The target was the transcriptional regulator CitB from Vibrio.

Target sequence: MMELIDVLIVEDETSIADVHSFYLKQTARFRPVGVAQSINEARNMVRILKPKLIFLDNYLPDGRGIEFLKELTHQPQAPDVIFITAASDMETVREAVRCGVFDYLLKPIAYDRVQNSLERYLKYISSLRANDSVNQRHVDEPI

Starting nanobody, numbered sequentially along the chain: DVQLVESGGGLVQPGGSLRLSCAASESISDTEAMAWYRQGPGEQRELVAVILSPDDKRYADSVKGRFTISRDNAKNMVYLLMSNLRPEDTAVYYCNRLAGRPWGQGTQVTVSS

Predicted starting complex, target first:
């Protein structure tokens, strides 16, 4: 309950990955557990690190993040995804939304937009845990 | 910014053990995850072990139960204790921060009779 939320950053530009890592650490609620600079690295890291949340950039040296997102959705207990792409790529954004991403961010990335997304994610996770507790008690109690 | 130098590789027989060391040029925060990677001949570099905290260590399935990652923050060192080595463990081993670049030269581990 007081444990940090593990985040994998999938981004090939080191300076952008550093910014995301810094923003995550500022919250004191998220822990960046890795940075993958390719889809192949990301696949390997997801298996080992089992992150709860992924920051997924669409443009990577070995392919498109949207294709990796589709791969993830076929897994049981897939991580939640915040998808990142260029503002000119709204077709891909619509695809990502259909895949059920938690949120999307358009480059260039604004600090306030990232912060808002993370705050909404924390509320979302809290709501899931509260619903699980209420559901257990309601099953046990007659009405 | 931080330089990382790997050492401790060598030639060992199957079933043998090695301890790899990673010396950092300056102090690394104890909240910064440190990792060992390896790259076999003709293969892509793969994550092998991660230490997120003293009580949170994670391993590739291929090395679970045989490899142990550790760190000594007072000495700016990260270690990989490898035991029951197999020919498949032959690779150049690298240490890094999970957000870290560039890569060092690594240390060669060769498991052969």
């Amino acid at each position: 309950m007081m444990e940090l939320i593990d985040v994998l950053i999938v981004e090939d530009e080191t300076s952008i990955a550093d910014v995301h890592s810094f923003y995550l650490k500022q919250t004191a609620r998220f822990r960046p557990v890795g940075v993958a600079q390719s889809i192949n690295e990301a696949r390997n890291m997801v298996r080992i690190l089992k992150p709860k949340l992924i920051f997924l950039d669409n443009y990577l040296p070995d392919g498109r993040g949207i294709e990796f997102l589709k791969e993830l959705t076929h897994q049981p207990q897939a991580p939640d995804v915040i998808f990142i792409t260029a503002a000119s790529d709204m077709e891909t954004v619509r695809e990502a939304v259909r895949c059920g991403v938690f949120d999307y961010l358009l480059k260039p990335i604004a600090y306030d937009r990232v912060q808002n997304s993370l705050e909404r994610y924390l509320k979302y996770i809290s709501s899931l845990r509260a619903n699980d507790s209420v559901n257990q008690r309601h099953v046990d109690e007659p009405i | 910014d931080v330089q990382l130098v790997e050492s401790g590789g060598g030639l060992v027989q199957p079933g043998g053990s090695l301890r790899l060391s990673c010396a950092a040029s300056e102090s690394i925060s104890d909240t910064e995850a440190m990792a060992w990677y390896r790259q076999g001949p003709g293969e892509q570099r793969e994550l092998v072990a991660v230490i997120l905290s003293p009580d949170d260590k994670r391993y590739a399935d291929s090395v679970k139960g045989r490899f142990t990652i550790s760190r000594d923050n007072a000495k700016n060192m990260v270690y990989l204790l490898m035991s029951n080595l197999r020919p498949e463990d032959t690779a150049v081993y690298y240490c890094n921060r999970l957000a870290g670049r560039p890569w060092g030269q690594g240390t060669q581990v060769t498991v052969s009779s």

All structures and binding effects described here were computed, and none was measured.

The first design carried L98I in the binder's CDR3, where leucine packed against target V33 and G34 and made a backbone hydrogen bond with V35. The variant was predicted to bind more strongly, and it became the parent. I98 lost the hydrogen bond but extended its packing to target P32, suggesting that a good fit along this stretch could outweigh the bond.

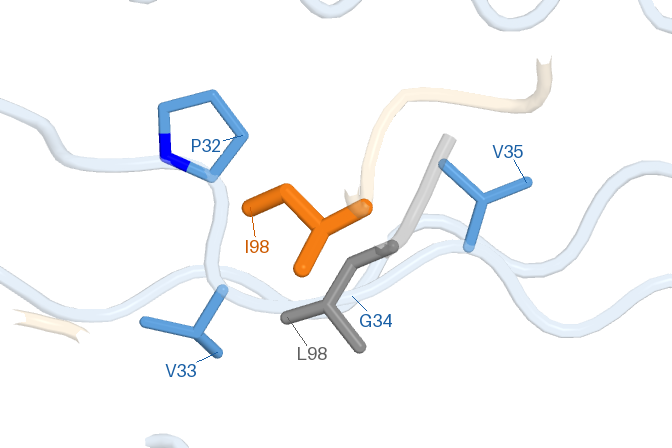
L98I beside target P32, V33, G34 and V35, with the old side chain gray, the new one orange and target residues blue. These views use one predicted model apiece and draw its polar contacts as dashes; a bond that most other predictions lack is treated as absent in the text.

The second design combined E32Q in CDR1, R58W in CDR2 and A99N in CDR3. E32 formed a salt bridge with target K25, and A99 grazed target D18, S21 and V35. R58 bridged to target D6, packed against L49 and hydrogen-bonded to its backbone, while lying near the like-charged target R31. With these substitutions, the complex was predicted to form far less readily. No reliable pose emerged; removing the charged partners of K25 and D6 together was a plausible cause.

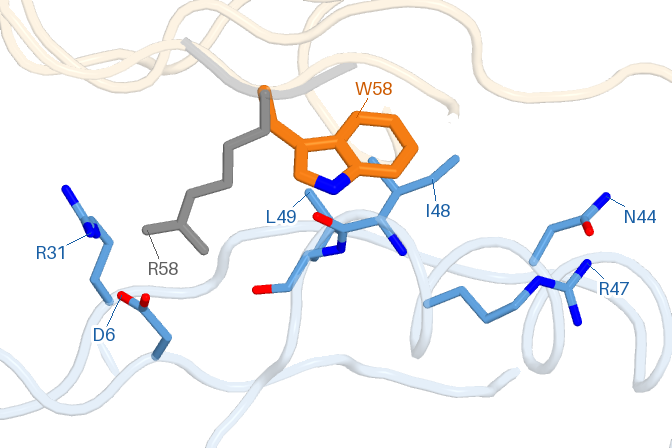
R58W laid onto the parent's pose, near target D6, R31, I48 and L49.

Next, R58K replaced the arginine that linked target D6 and L49, and A99D replaced the lightly contacting alanine. Predicted binding strength fell. D99 gained a salt bridge with target K25, but K58 only packed against target I48 and L49. The new bridge apparently did not make up for the arginine's lost polar contacts.

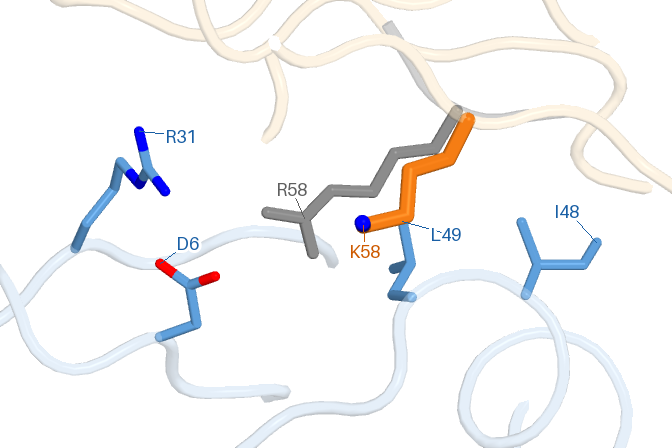
R58K with target D6, R31, I48 and L49.

R58K was then combined with I98F and R101Y. Besides the arginine at target D6, this replaced the isoleucine lying along target P32 to G34 and a CDR3 arginine that only brushed target D18. This form was expected to grip the target far less tightly. K58 again lacked the salt bridge, F98 retained V33 and G34 but lost P32, and Y101 found no stable partner. The larger penalty may have reflected losses at both 58 and 98.

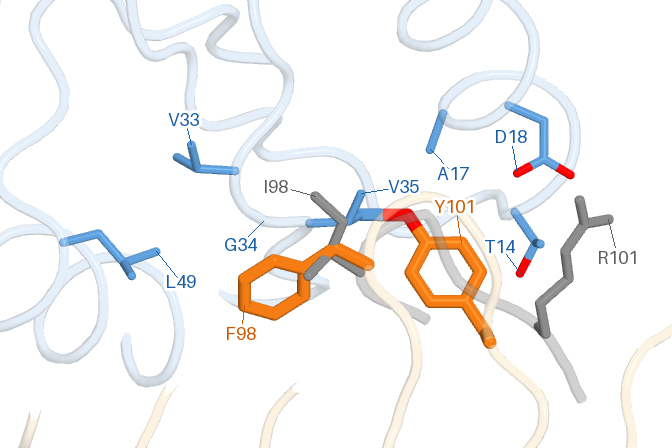
I98F and R101Y near target D18, V33, G34 and V35.

The fifth design tested R58K alone, at the residue contacting target D6 and L49. It was predicted to bind less strongly. Lysine kept the positive charge and packed against target I48 and L49, yet made neither the salt bridge nor the backbone hydrogen bond. The site therefore seemed to need the reach and multiple hydrogen-bond donors of arginine's guanidinium group.

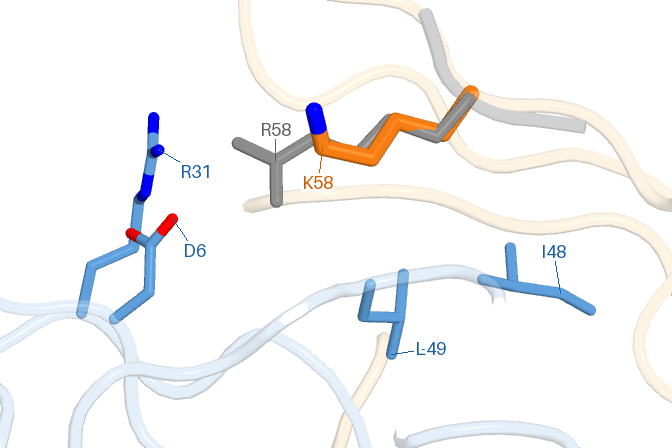
R58K alone, beside target D6, R31, I48 and L49.

L52Q, I98L and G100P were introduced together. In CDR2, L52 packed against target R31 and V33; in CDR3, I98 covered target P32 to G34 and G100 skimmed T14, D18 and V35. The modelled complex formed much less readily. Q52 made only marginal contact, L98 regained the V35 backbone bond and reached L49 but lost P32, and P100 packed against V35. Reversing the earlier gain at 98, weaker packing at 52 and a stiffer loop could each have contributed.

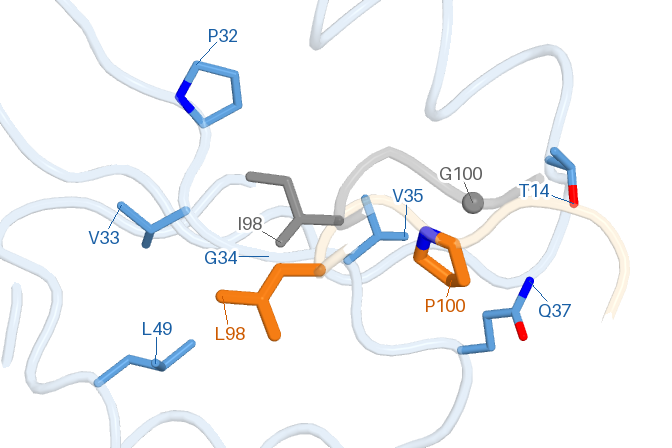
I98L and G100P with target T14, P32 to V35, Q37 and L49.

The seventh design carried R101I, at a position only weakly in touch with target D18. Computed binding strength stayed about the same, and the parent was retained. I101 had no persistent target contact, so the arginine had probably added little in this parent.

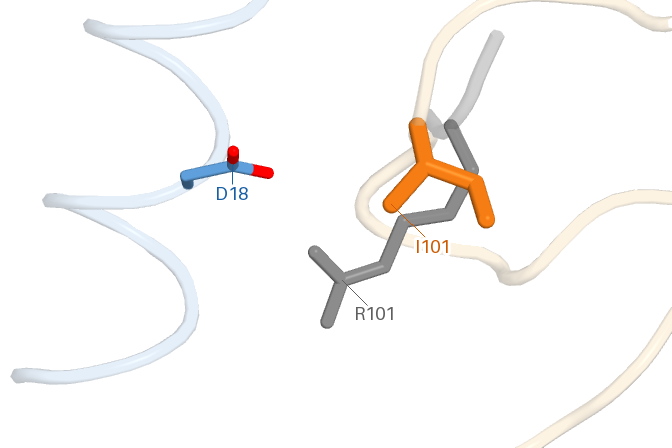
R101I near target D18.

The next design paired Y59D in CDR2 with G100A. Y59 had glancing contact with target I48, as did G100 with target T14, D18 and V35. This form was predicted to hold the target less tightly. D59 still grazed I48, A100 made no steady contact, and a backbone hydrogen bond appeared between binder framework residue L47 and target N44. These contacts did not explain the decline.

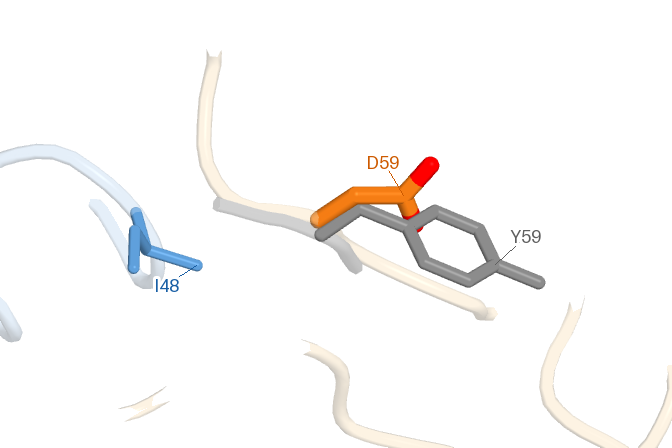
Y59D beside target I48.

Three CDR2 substitutions followed: V50N, R58Q and Y59I. V50 packed against target L49, R58 engaged both L49 and D6, and Y59 sat at the edge of target I48. The variant was computed to bind far less strongly. It could not be placed on the target with confidence. A polar amide facing L49, together with loss of the arginine, may have undermined this largely hydrophobic patch.

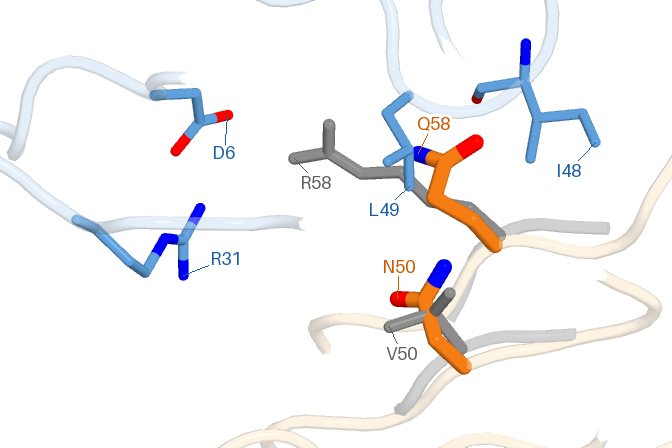
R58Q and V50N laid onto the parent's pose, with target D6, R31, I48 and L49.

The tenth design combined R58L, Y59F and I98F, altering the residues that met target D6 and L49, I48, and P32 to G34, respectively. Its complex was expected to form far less readily. No dependable pose was obtained. Leucine could not have supplied the polar bonds of R58, although the separate effects of the substitutions were unresolved.

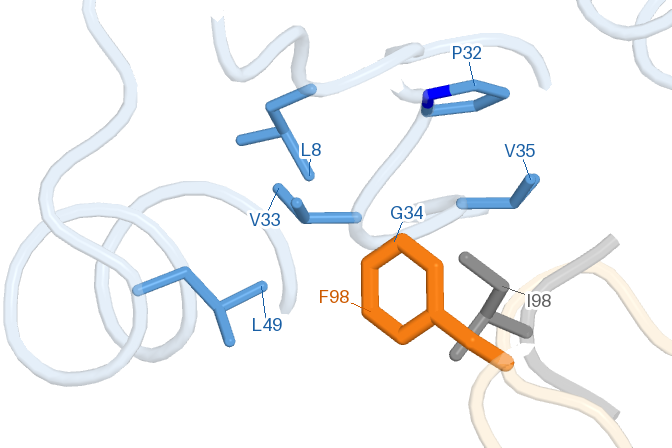
I98F laid onto the parent's pose, near target L8, P32 to V35 and L49.

E32D shortened the acidic side chain paired with target K25, and the accompanying R101S removed the arginine that brushed target D18. Predicted binding strength grew, and this design became the parent. D32 kept the salt bridge, while S101 had no lasting contact. A shorter acid may have formed the bridge at a lower cost in flexibility, but the contacts were little changed and neither substitution was tested alone.

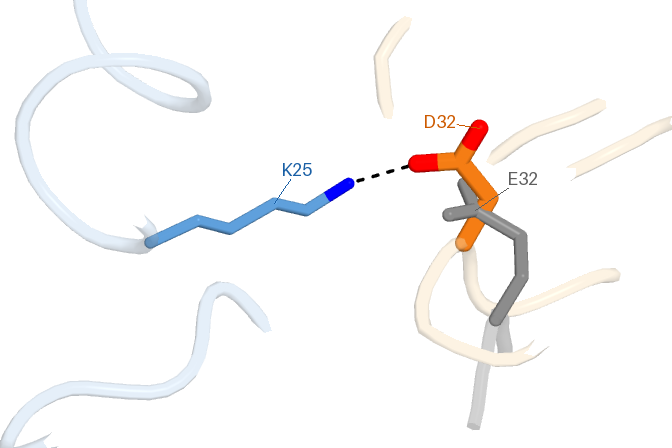
E32D with target K25.

In the new parent, D32Y replaced the aspartate bridging to target K25. This form was modelled as gripping the target far less tightly. Y32 packed against K25, but an uncharged ring was apparently a poor substitute for a carboxylate beside the lysine.

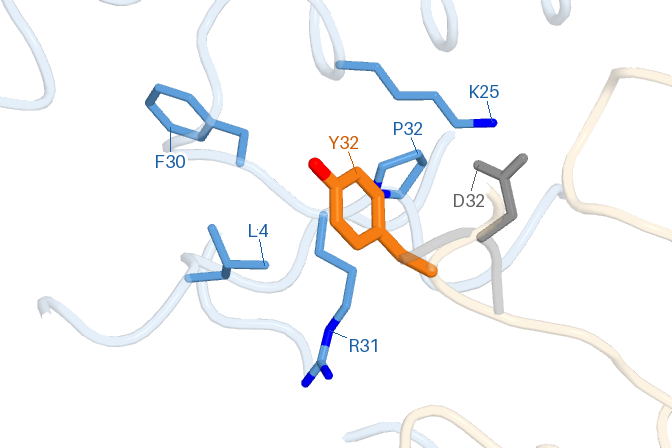
D32Y near target K25, F30, R31 and P32, with the parent laid onto the variant's pose.

D32G then removed the same K25-binding side chain altogether. The variant was expected to bind less strongly. G32 made no steady contact with the target. Both replacements pointed to the value of a negative charge here, and the heavier penalty for tyrosine suggested an added cost of bulk.

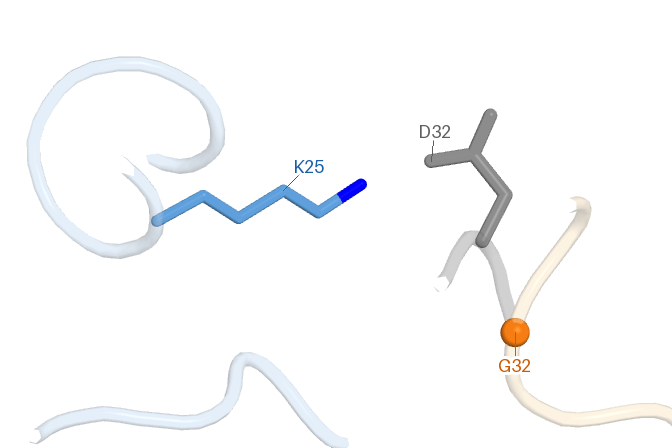
D32G beside target K25.

The fourteenth design carried T31F, L52F and R58S. T31 in CDR1 lightly touched target K25, L52 rested against target R31 and V33, and R58 held target D6 and L49. Complex formation was predicted to be far less favorable. The pose was too uncertain to assign contacts. Serine was presumably too short to reach D6, and the two added rings may have compounded the loss.

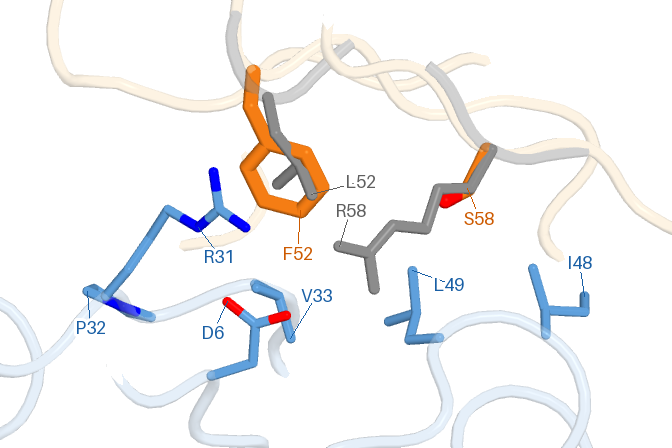
R58S and L52F laid onto the parent's pose, with target D6, R31, V33, I48 and L49.

V50F was next paired with A99G, enlarging the residue packed against target L49 and trimming the one that grazed target D18, S21 and V35. Computed binding strength dropped sharply. No convincing pose was found, leaving no contacts to show which substitution was responsible.

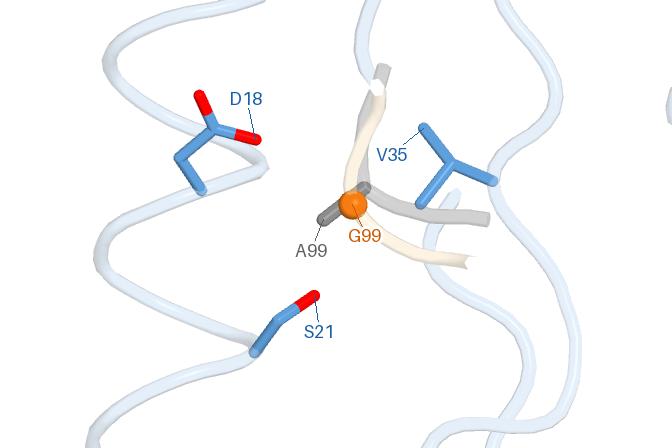
A99G near target D18, S21 and V35.

The same pair, V50F and A99G, was then combined with I98Y, replacing an isoleucine that in this parent packed against target V33 and G34. This form was predicted to grip the target more tightly, and it became the parent. Y98 packed against target S21, P32, V33 and V35 and restored the V35 backbone hydrogen bond. F50 spanned target V33 and L49, while G99 only brushed V35. Binder L52 lost its contact with V33, and binder D56 its salt bridge with target R31. Because only I98Y distinguished this design from the preceding one, tyrosine accounted for the rescue in this background, probably through its broader packing.

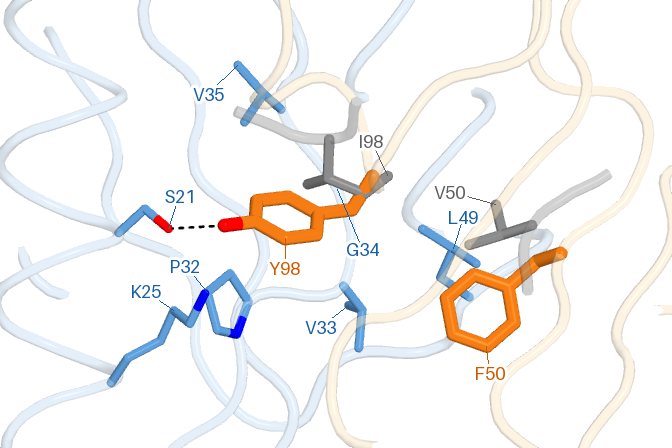
I98Y and V50F with target S21, K25, P32 to V35 and L49.

L52R, Y98M and G100V followed. L52 now packed only against target R31, Y98 reached from target S21 to the P32 to V35 stretch, and G100 skimmed target D18 and V35. The variant was predicted to bind less strongly. R52 gained a salt bridge with target D6 but lay against the like-charged R31, which binder R58 no longer approached. M98 kept P32, V33 and the backbone bond but lost packing with S21 and V35. V100 remained peripheral, and binder Y37 gained contact with target M45. Reduced packing at 98 and repulsion at 52 may have outweighed the gains.

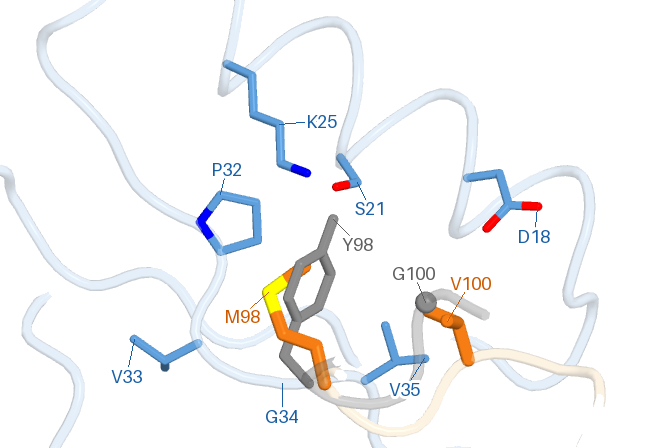
Y98M and G100V with target D18, S21, K25 and P32 to V35.

F50V and Y98V together replaced the ring covering target V33 and L49 and the ring covering target S21, P32, V33 and V35. The complex was expected to form less readily. V50 scarcely reached its partners, and V98 packed against P32 to G34 without the backbone bond. Binder L52 and D56 recovered their contacts with target V33 and R31, respectively, but this apparently did not offset the loss of aromatic packing.

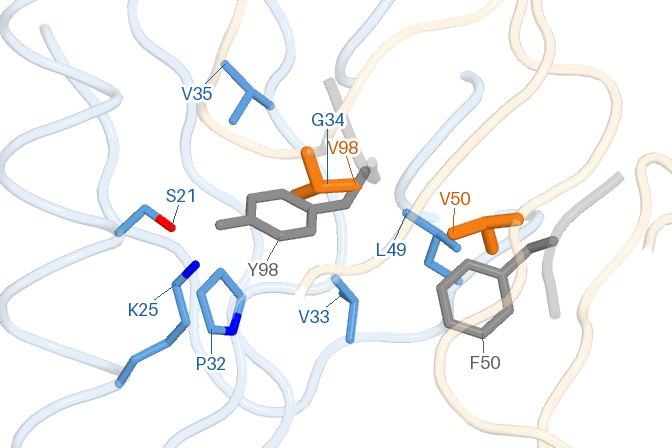
Y98V and F50V with target S21, K25, P32 to V35 and L49.

The best design overall was the sixteenth, which differed from the start by E32D, V50F, L98Y, A99G and R101S. It had a confidently modelled interface and was predicted to bind far more strongly than the starting nanobody.

Final sequence: DVQLVESGGGLVQPGGSLRLSCAASESISDTDAMAWYRQGPGEQRELVAFILSPDDKRYADSVKGRFTISRDNAKNMVYLLMSNLRPEDTAVYYCNRYGGSPWGQGTQVTVSS

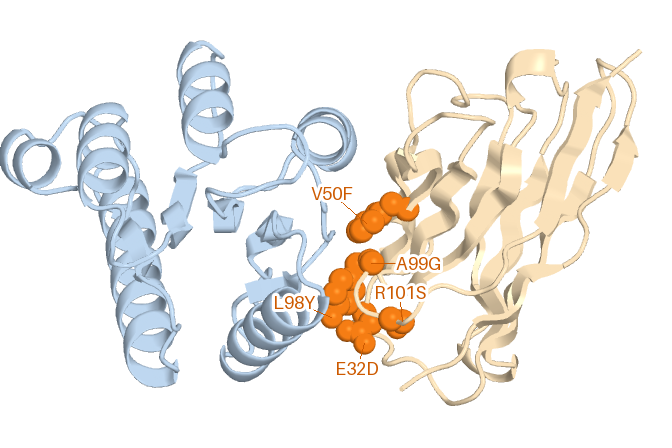
The final complex, with the target pale blue, the binder pale orange and side chains that differ from the start as orange spheres.

The predictions favored a binder with a packed hydrophobic center flanked by complementary charges. Tyrosine at binder position 98 covered target S21, P32, V33 and V35 and made a backbone bond with V35. Phenylalanine at 50 covered target V33 and L49, but was favorable only in the company of Y98. On either side, the preferences were for an acid at 32, facing target K25, and arginine at 58, engaging target D6 and the L49 backbone. Binder L52 packed against target R31. The unvaried framework completed the interface, with L47 and A60 on the target's M45, I48 and L49 patch and Q44 and R45 bonding to its N40, Q37 and E41. Position 101 appeared to need no particular contact.

The predictions disfavored removing the charge at 32 or replacing R58, even with lysine. Designs that replaced L52 or G100, or put smaller residues in place of Y98, also fared worse, although these substitutions were never tested singly.